Client: Which surface does my antibody Fv cover on its target, a SWIM-type domain-containing protein from Anaerolineaceae?

Target: MLQEATLKRLEKGLLGAANGLIKIVSRMTAKAPDGNTAILWEIFSRQSNPQGTTYFVGYKPATGEWRCTCPDFQKRGHKTPCKHILLAQVEHQQRVEEAQHG

Starting Fv: VH: EVQLVESGGGLVQPGGSLRLSCAASGFTLSNERMHWVRQAPGKGLEWVASILVMLWIISYADSVKGRFTISADTSKNTAYLQMNSLRAEDTAVYYCARRGAADGSYWGQGTLVTVSS VL: DIQMTQSPSSLSASVGDRVTITCRASQSIGKNLAWYQQKPGKAPKLLIYSDSSRSSGVPSRFSGSRSGTDFTLTISSLQPEDFATYYCQQYRDSPPTFGQGTKVEIK

Backbone model:
């Protein structure tokens, strides 16, 4: 169940993607230092400035932990996921569903 | 202005050690995925290691695992590659790099490591 | 590990020619393919990412395409400054791996 603030951030992320202002550039599997699998998304965003900024989102399935390199995550990430994490979560779920249904 | 400057290369005997540095300016290194990529003389590019400090991601090529350690000092905005138990096949120009998607890519000019008896 | 098989190893072409370079991945990598240009004595430069997206400042004569696990870099009209070695790289899985390179020589 998502808090209202989380739903607003998800909406902002989805609108940014629909308007071409946020783009998932890549998704890569990697490893964390503890040896567990991690998934890394590279996200390019022009939402805040026209030149754009690159952010990275990391997910560790073994622990369920999500992190982002953006300033919002640095300030509020332990309370509410940033829009970049929410966008990556949507993309991840789509890939899981596509793999299950072919 | 984004710049990456490698240093620490040189001539070393097999079994020896070197530490490479990659001093970054124009961006916060801990927020970026940083790579070491090497190129043996007359050969192609080979990825060596990556670090993304803020996301706790570190990875190594199998050929260097257990011998090389990638790290960073965020207070100096510098990445490092500690190379131990060096072998002749480690002879290469070592680049540090930050791959940016639409904003391009940034590579240092490289530092030569020669491992020779 | 995902292997990238690049062809040809080298080619010679004239200014104005259309040049194609191919990479084949040993397994599916989706769109997670980059193309780099490297001139002698210089660091590599990113040309194409996400199989077909041009990096900032890259001339429109460079284009990328994909068919399954086969990827193509095309230079529509070769220029003198395009004399270089070109590498593909997959970045879907660790380790990110490069093709062996294609040296483009100007006749």
């Amino acid at each position: 169940m998502l808090q209202e603030a989380t739903l607003k951030r998800l909406e902002k992320g989805l609108l940014g993607a629909a308007n071409g202002l946020i783009k998932i550039v890549s998704r890569m599997t990697a490893k964390a230092p503890d040896g567990n699998t991690a998934i890394l998304w590279e996200i390019f965003s022009r939402q805040s400035n026209p030149q754009g900024t690159t952010y990275f989102v990391g997910y560790k399935p073994a622990t369920g932990e999500w992190r982002c390199t953006c300033p919002d995550f640095q300030k509020r990430g332990h309370k509410t996921p940033c829009k970049h994490i929410l966008l990556a979560q949507v993309e991840h779920q789509q890939r899981v569903e596509e793999a299950q249904h072919g | 202005e984004v710049q990456l400057v490698e240093s620490g290369g040189g001539l070393v005997q097999p079994g020896g050690s070197l530490r490479l540095s990659c001093a970054a300016s124009g961006f916060t290194l801990s927020n970026e995925r940083m790579h070491w990529v090497r190129q043996a003389p007359g050969k192609g590019l080979e990825w060596v290691a990556s670090i993304l400090v803020m996301l706790w991601i570190i990875s190594y090529a199998d050929s260097v695992k257990g011998r090389f350690t990638i790290s960073a000092d965020t207070s100096k905005n510098t990445a490092y590659l500690q190379m131990n138990s060096l072998r002749a096949e480690d002879t290469a120009v070592y680049y540090c790099a930050r791959r940016g998607a639409a904003d391009g890519s940034y590579w240092g000019q490289g530092t030569l490591v020669t491992v020779s008896s | 590990d995902i292997q990238m098989t690049q062809s040809p190893s080298s080619l010679s072409a004239s200014v104005g020619d259309r040049v194609t370079i191919t990479c084949r991945a040993s397994q599916s990598i989706g769109k997670n393919l980059a193309w780099y240009q490297q001139k002698p004595g210089k660091a590599p430069k990113l040309l194409i990412y996400s199989d077909s997206s041009r990096s900032s400042g890259v001339p429109s004569r460079f284009s990328g395409s994909r068919s399954g696990t086969d990827f193509t870099l095309t230079i529509s009209s070769l220029q003198p400054e395009d004399f270089a070695t070109y590498y593909c790289q997959q970045y879907r899985d660790s380790p990110p791996t490069f093709g062996q390179g294609t040296k483009v020589e100007i006749k």

Consultant: It lies across a face of strands and adjoining loops, where heavy-chain CDR-H2 meets a largely hydrophobic patch around L40 and F56, with the acidic E42 nearby. Nothing here is measured in a lab: the structures and the effects are all computer predictions. Numbering runs sequentially along each chain, and residues without a chain label are the target's.

Client: What does heavy-chain W56G do in round one?

Consultant: It is predicted to strengthen binding greatly, and becomes the running best. The tryptophan rested against P33, K60 and R67, whereas glycine only grazes A32 and P33. Since contact is lost, I infer that the bulky ring hindered the fit, or that glycine lets the loop bend more comfortably.

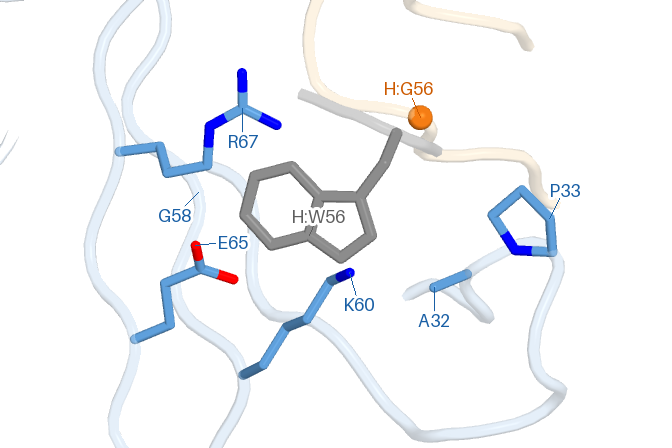
Heavy-chain W56G near P33, K60 and R67, with the old side chain gray, the new one orange and target residues blue. Only one of the repeated predictions is pictured each time, with dashes for its possible hydrogen bonds; the text counts only contacts that most of the models share.

Client: What about heavy-chain L55A + D103I with light-chain Y91D?

Consultant: Predicted binding is greatly reduced, so none is kept. Heavy-chain L55 lay against F56, R67 and T69, light-chain Y91 against V25 and S26, and heavy-chain D103 just brushed Q51. The mutant has no reliable placement. Removing two sizeable packing groups is a plausible cause, but the effects cannot be separated.

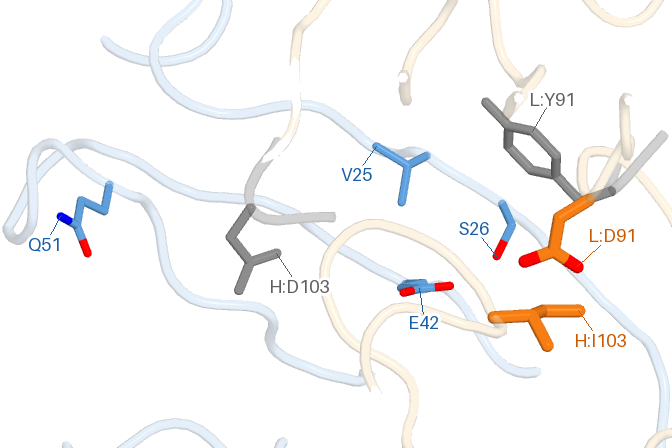
Light-chain Y91D and heavy-chain D103I, with V25, S26, E42 and Q51.

Client: Next is heavy-chain L52F + A101Y with light-chain N32E.

Consultant: The predicted effect is positive, and all three enter the running best. Heavy-chain F52 keeps the leucine's contacts with L40 and F56 and extends to T69. Heavy-chain Y101 lies against E42 and hydrogen-bonds to it, where alanine only skimmed F44. Light-chain E32 settles against S26, which asparagine hardly reached. Larger rings may fill this face better, though the credit belongs to the set.

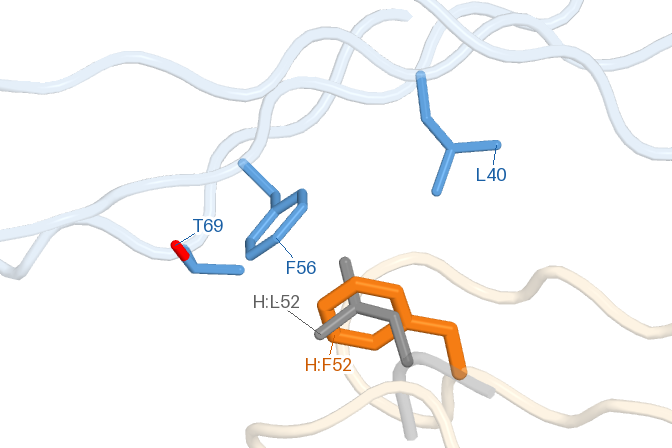
Heavy-chain L52F, with L40, F56 and T69.

Client: And heavy-chain Y101L?

Consultant: That is predicted to weaken binding, so tyrosine stays. Leucine still lies against E42, but hydrogen-bonds to it through the backbone instead. This suggests that tyrosine's hydroxyl and ring suit an acidic neighbor better than a purely nonpolar side chain.

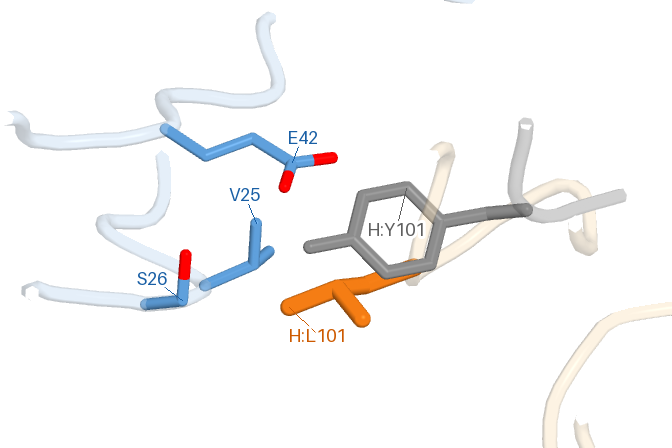
Heavy-chain Y101L, with V25, S26 and E42.

Client: How does heavy-chain R99P with light-chain S94A fare?

Consultant: The predicted effect is strongly negative, and both are dropped. Light-chain A94 retains the contacts with T29 and A30, but loses the serine's hydrogen bond to the K31 backbone. Heavy-chain R99 only grazed M28, and proline only grazes E42, yet heavy-chain Y101 loses its side-chain bond to E42. Proline may distort CDR-H3, or the missing serine hydroxyl may matter.

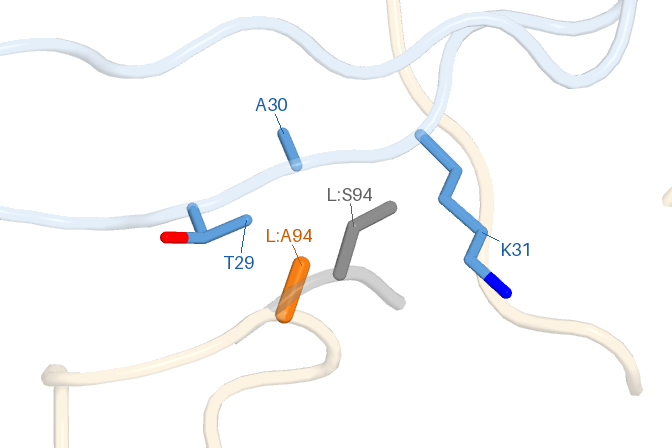
Light-chain S94A, with T29, A30 and K31.

Client: What happens with heavy-chain S59T + R99I and light-chain Y91N?

Consultant: Predicted binding falls sharply, leaving the running best as it was. Heavy-chain T59 sits closer against A30 than serine did, while heavy-chain I99 trades a glancing contact with M28 for one with F56. Light-chain N91 gives up the tyrosine's packing on M28, and the heavy-chain Y101 side-chain bond to E42 disappears again. Either loss could contribute.

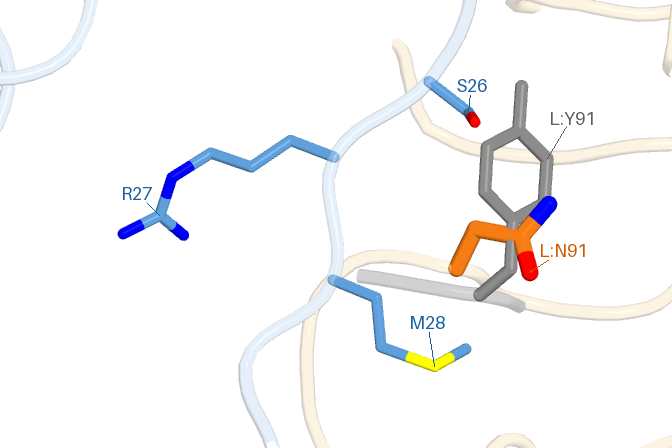
Light-chain Y91N near S26, R27 and M28, with the old binder laid onto the new pose.

Client: What of heavy-chain L55W + I57V?

Consultant: Predicted binding is improved, and the pair joins the running best. Heavy-chain W55 keeps the leucine's contacts with F56, R67, C68 and T69 and spreads onto L40, V57 and G58. The smaller heavy-chain V57 holds A38 but releases L40, perhaps making room for the broad ring. The binder shifts, and heavy-chain R33 gains a hydrogen bond to S26 and a salt bridge with E42.

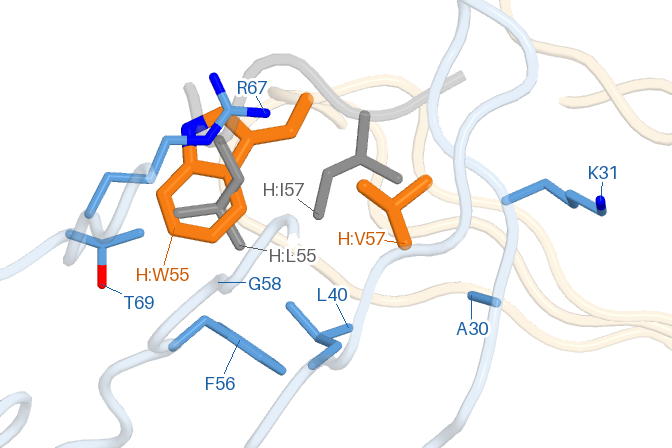
Heavy-chain L55W + I57V, with L40, F56, G58, R67 and T69.

Client: Now heavy-chain R99I with light-chain D93S?

Consultant: The pair is predicted to weaken binding and is set aside. In the running best, heavy-chain R99 now forms a salt bridge with E42, and light-chain D93 forms one with R95. The uncharged replacements scarcely reach those partners, and heavy-chain Y101 also leaves E42. Lost charge pairing is a likely reason, though I cannot say which bridge matters more.

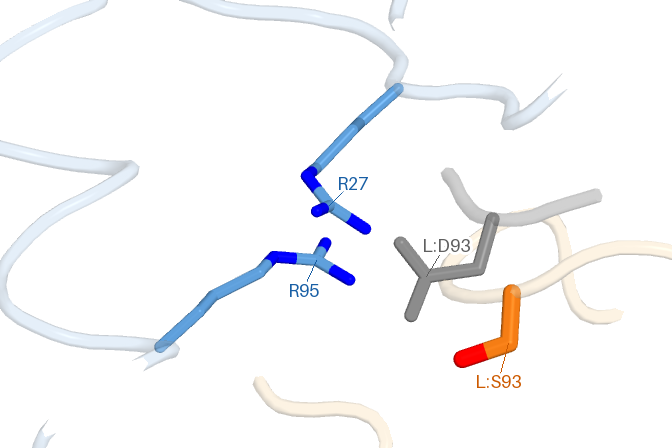
Light-chain D93S, with R27 and R95.

Client: What does this round's heavy-chain G100M do?

Consultant: Its predicted effect is negative, so glycine remains. Neither residue makes lasting contact with the target, but the flanking heavy-chain R99 and Y101 lose their salt bridge and hydrogen bond to E42. Glycine probably permits a loop shape that presents both neighbors to the acid.

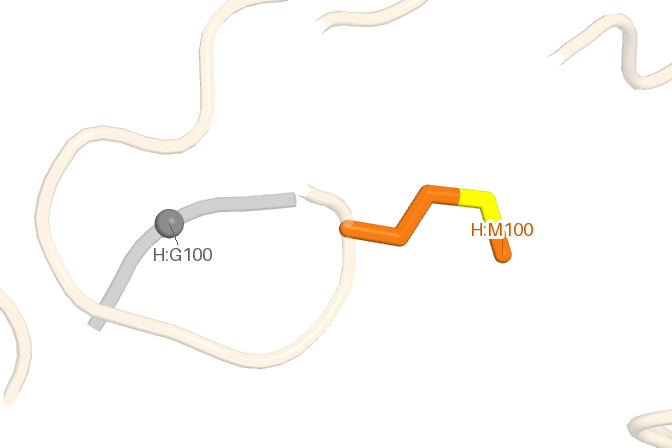
Heavy-chain G100M, with the old binder laid onto the new pose and no target residue near enough to draw.

Client: And heavy-chain W55L with light-chain D93S?

Consultant: Predicted binding is much weaker, and neither is adopted. The mutations remove the ring covering the L40 and F56 patch and the acid paired with R95. No dependable pose emerges, so there are no new contacts to interpret.

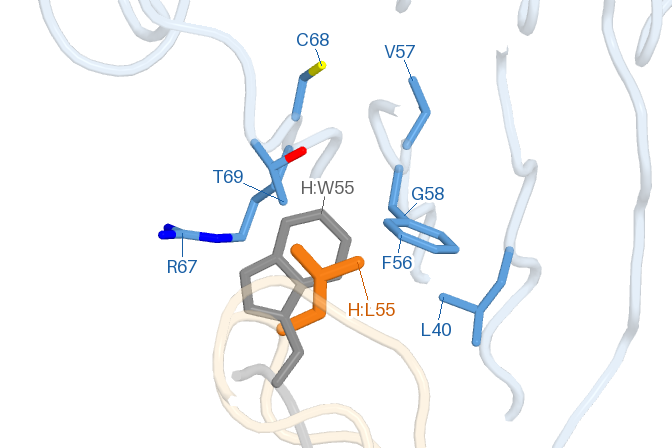
Heavy-chain W55L, with L40, F56, R67 and T69.

Client: How about light-chain R54L?

Consultant: Predicted binding is essentially unchanged, and the running best keeps its arginine. Neither side chain engages the target steadily, which probably explains why removing the charge matters so little.

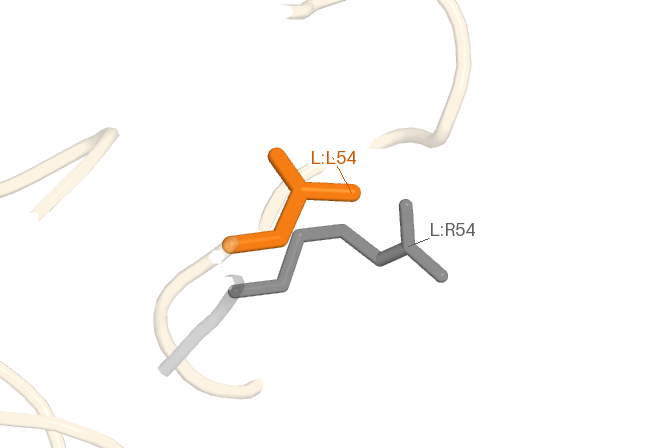
Light-chain R54L, with no target residue near enough to draw.

Client: What comes of heavy-chain A102K with light-chain G30E?

Consultant: They are predicted to weaken binding greatly and are discarded. Light-chain E30 gains a salt bridge with R95, where glycine had no stable contact. Heavy-chain K102 finds no partner, where alanine brushed Q51. Meanwhile heavy-chain Y101 stops packing against E42, and light-chain S50 loses its hydrogen bond to K23. Either mutation may disturb its loop by more than the new bridge can repay.

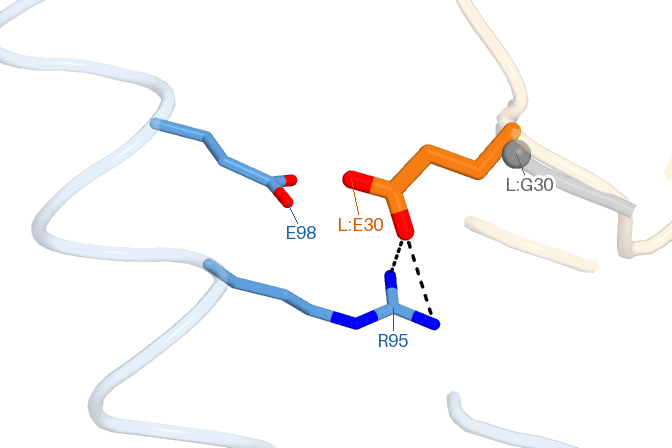
Light-chain G30E near R95 and E98, with the old binder laid onto the new pose.

Client: What is the effect of light-chain R92A?

Consultant: The predicted effect is large and negative, so arginine stays. It formed a salt bridge with E91, despite the like charge of R95 nearby, and its backbone hydrogen-bonded to that of R27. Alanine has no bridge, its backbone pairs with T29 instead, and the binder shifts. I infer that the arginine helps hold CDR-L3 in register along this strand.

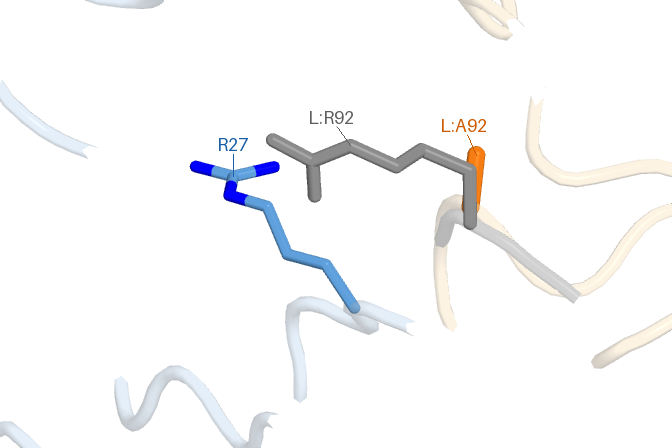
Light-chain R92A near R27, with the old binder laid onto the new pose.

Client: And light-chain S50R?

Consultant: Predicted binding is reduced, and serine is retained. Its hydrogen bond to K23 gives way to arginine packing against V25. A small hydroxyl plausibly suits this spot better than a long positive side chain close to K23 and R46.

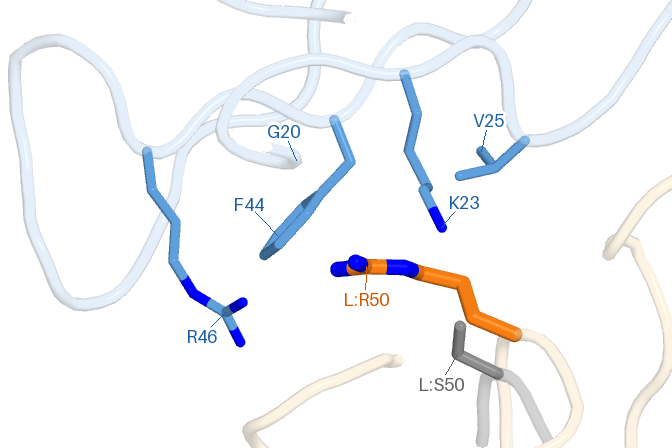
Light-chain S50R, with K23, V25, F44 and R46.

Client: What about heavy-chain W55L with light-chain R92A?

Consultant: The combination is predicted to weaken binding substantially and is not kept. Leucine reaches G58 and R67, with a backbone hydrogen bond to K60, but leaves L40 and F56. Light-chain A92 again loses E91 and pairs with T29. In the shifted pose, heavy-chain R33 lets go of S26, E42 and F56, so the disruption appears to spread beyond the mutated sites.

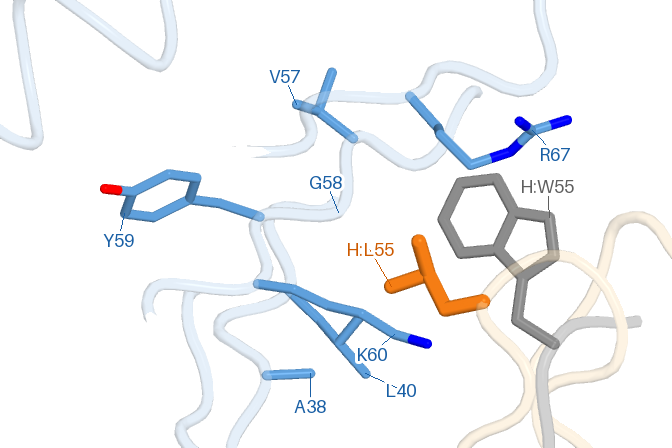
Heavy-chain W55L, with L40, G58, K60 and R67.

Client: How does heavy-chain D103E with light-chain R92A turn out?

Consultant: Predicted binding drops steeply, and the running best stands. Heavy-chain E103 reaches F44 and forms a salt bridge with R46, where the shorter aspartate had no steady partner. But light-chain A92 only skims R27 to T29, the binder moves, and heavy-chain S59 loses its hold on M28 to A30. The new bridge does not rescue a mutation that was already costly alone.

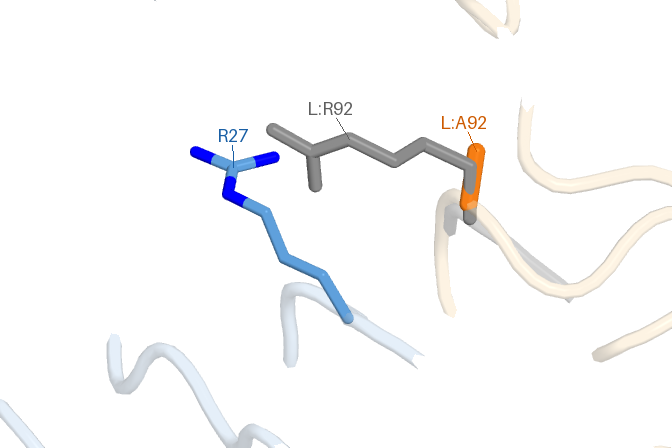
Light-chain R92A beside R27, with the old binder laid onto the new pose.

Client: What about heavy-chain W55L + V57I with light-chain R92K?

Consultant: The predicted effect is strongly negative, so none carries forward. Heavy-chain L55 retains much of the patch but misses L40 and V57, while heavy-chain I57 meets A38 as valine did. Light-chain K92 keeps the positive charge, yet lacks the E91 bridge and pairs with T29 in a shifted pose. Charge alone may not replace arginine's reach and shape, though the heavy-chain mutations cloud that comparison.

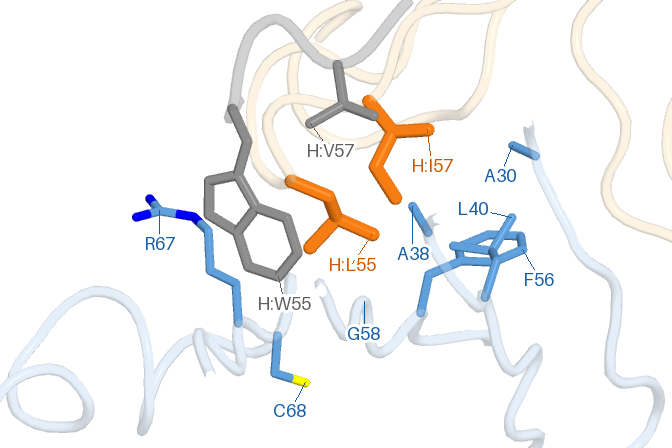
Heavy-chain W55L + V57I near A38, L40, F56 and R67, with the old binder laid onto the new pose.

Client: And heavy-chain W55L by itself?

Consultant: Predicted binding is greatly reduced, so tryptophan stays. Of the patch the ring covered, leucine keeps only R67. The binder shifts, and heavy-chain I58 loses its backbone hydrogen bond with K31. This isolates the tryptophan's importance alongside heavy-chain V57, and suggests that its broad surface anchors the pose.

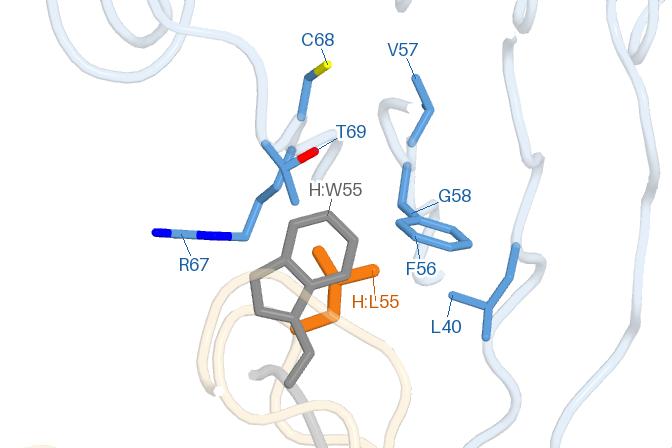
Heavy-chain W55L, with L40, F56, G58, R67 and T69.

Client: Which design is best overall?

Consultant: The one from round seven, carrying heavy-chain L52F + L55W + W56G + I57V + A101Y and light-chain N32E. Its predicted binding is far stronger than the starting design's, and its interface is modelled with confidence.

Final Fv: VH: EVQLVESGGGLVQPGGSLRLSCAASGFTLSNERMHWVRQAPGKGLEWVASIFVMWGVISYADSVKGRFTISADTSKNTAYLQMNSLRAEDTAVYYCARRGYADGSYWGQGTLVTVSS VL: DIQMTQSPSSLSASVGDRVTITCRASQSIGKELAWYQQKPGKAPKLLIYSDSSRSSGVPSRFSGSRSGTDFTLTISSLQPEDFATYYCQQYRDSPPTFGQGTKVEIK

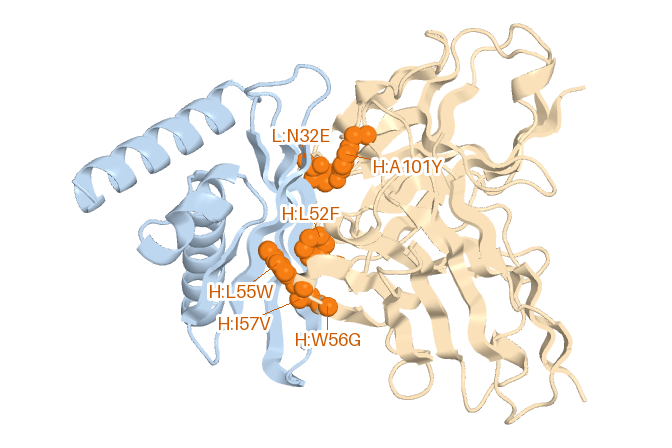
The whole final complex, with the target pale blue, the binder pale orange and side chains that differ from the start as orange spheres.

Client: So what does this target want from a binder?

Consultant: The predictions favor aromatic cover over L40, F56 and T69, above all from heavy-chain W55, accompanied by heavy-chain F52 and a compact heavy-chain V57. They favor glycine at heavy-chain 56 and 100, probably for room or loop shape. Around E42, they favor positive charges and hydrogen-bond donors, supplied by heavy-chain R33, R99 and Y101.

Light-chain R92 is the other key position, pairing with E91 and the R27 backbone. Supporting contacts, mostly not tested alone, include light-chain D93 with R95, light-chain E32 and S50 with K23, light-chain Y91 against V25, and the hydroxyls of heavy-chain S59 and light-chain S94 on the T29 backbone.

The predictions argue against shrinking heavy-chain W55 or light-chain R92, replacing heavy-chain Y101 with leucine, or putting bulk at heavy-chain 56, heavy-chain 100 or light-chain 50. They also give no support to adding a peripheral salt bridge at the expense of the contacts that hold the pose.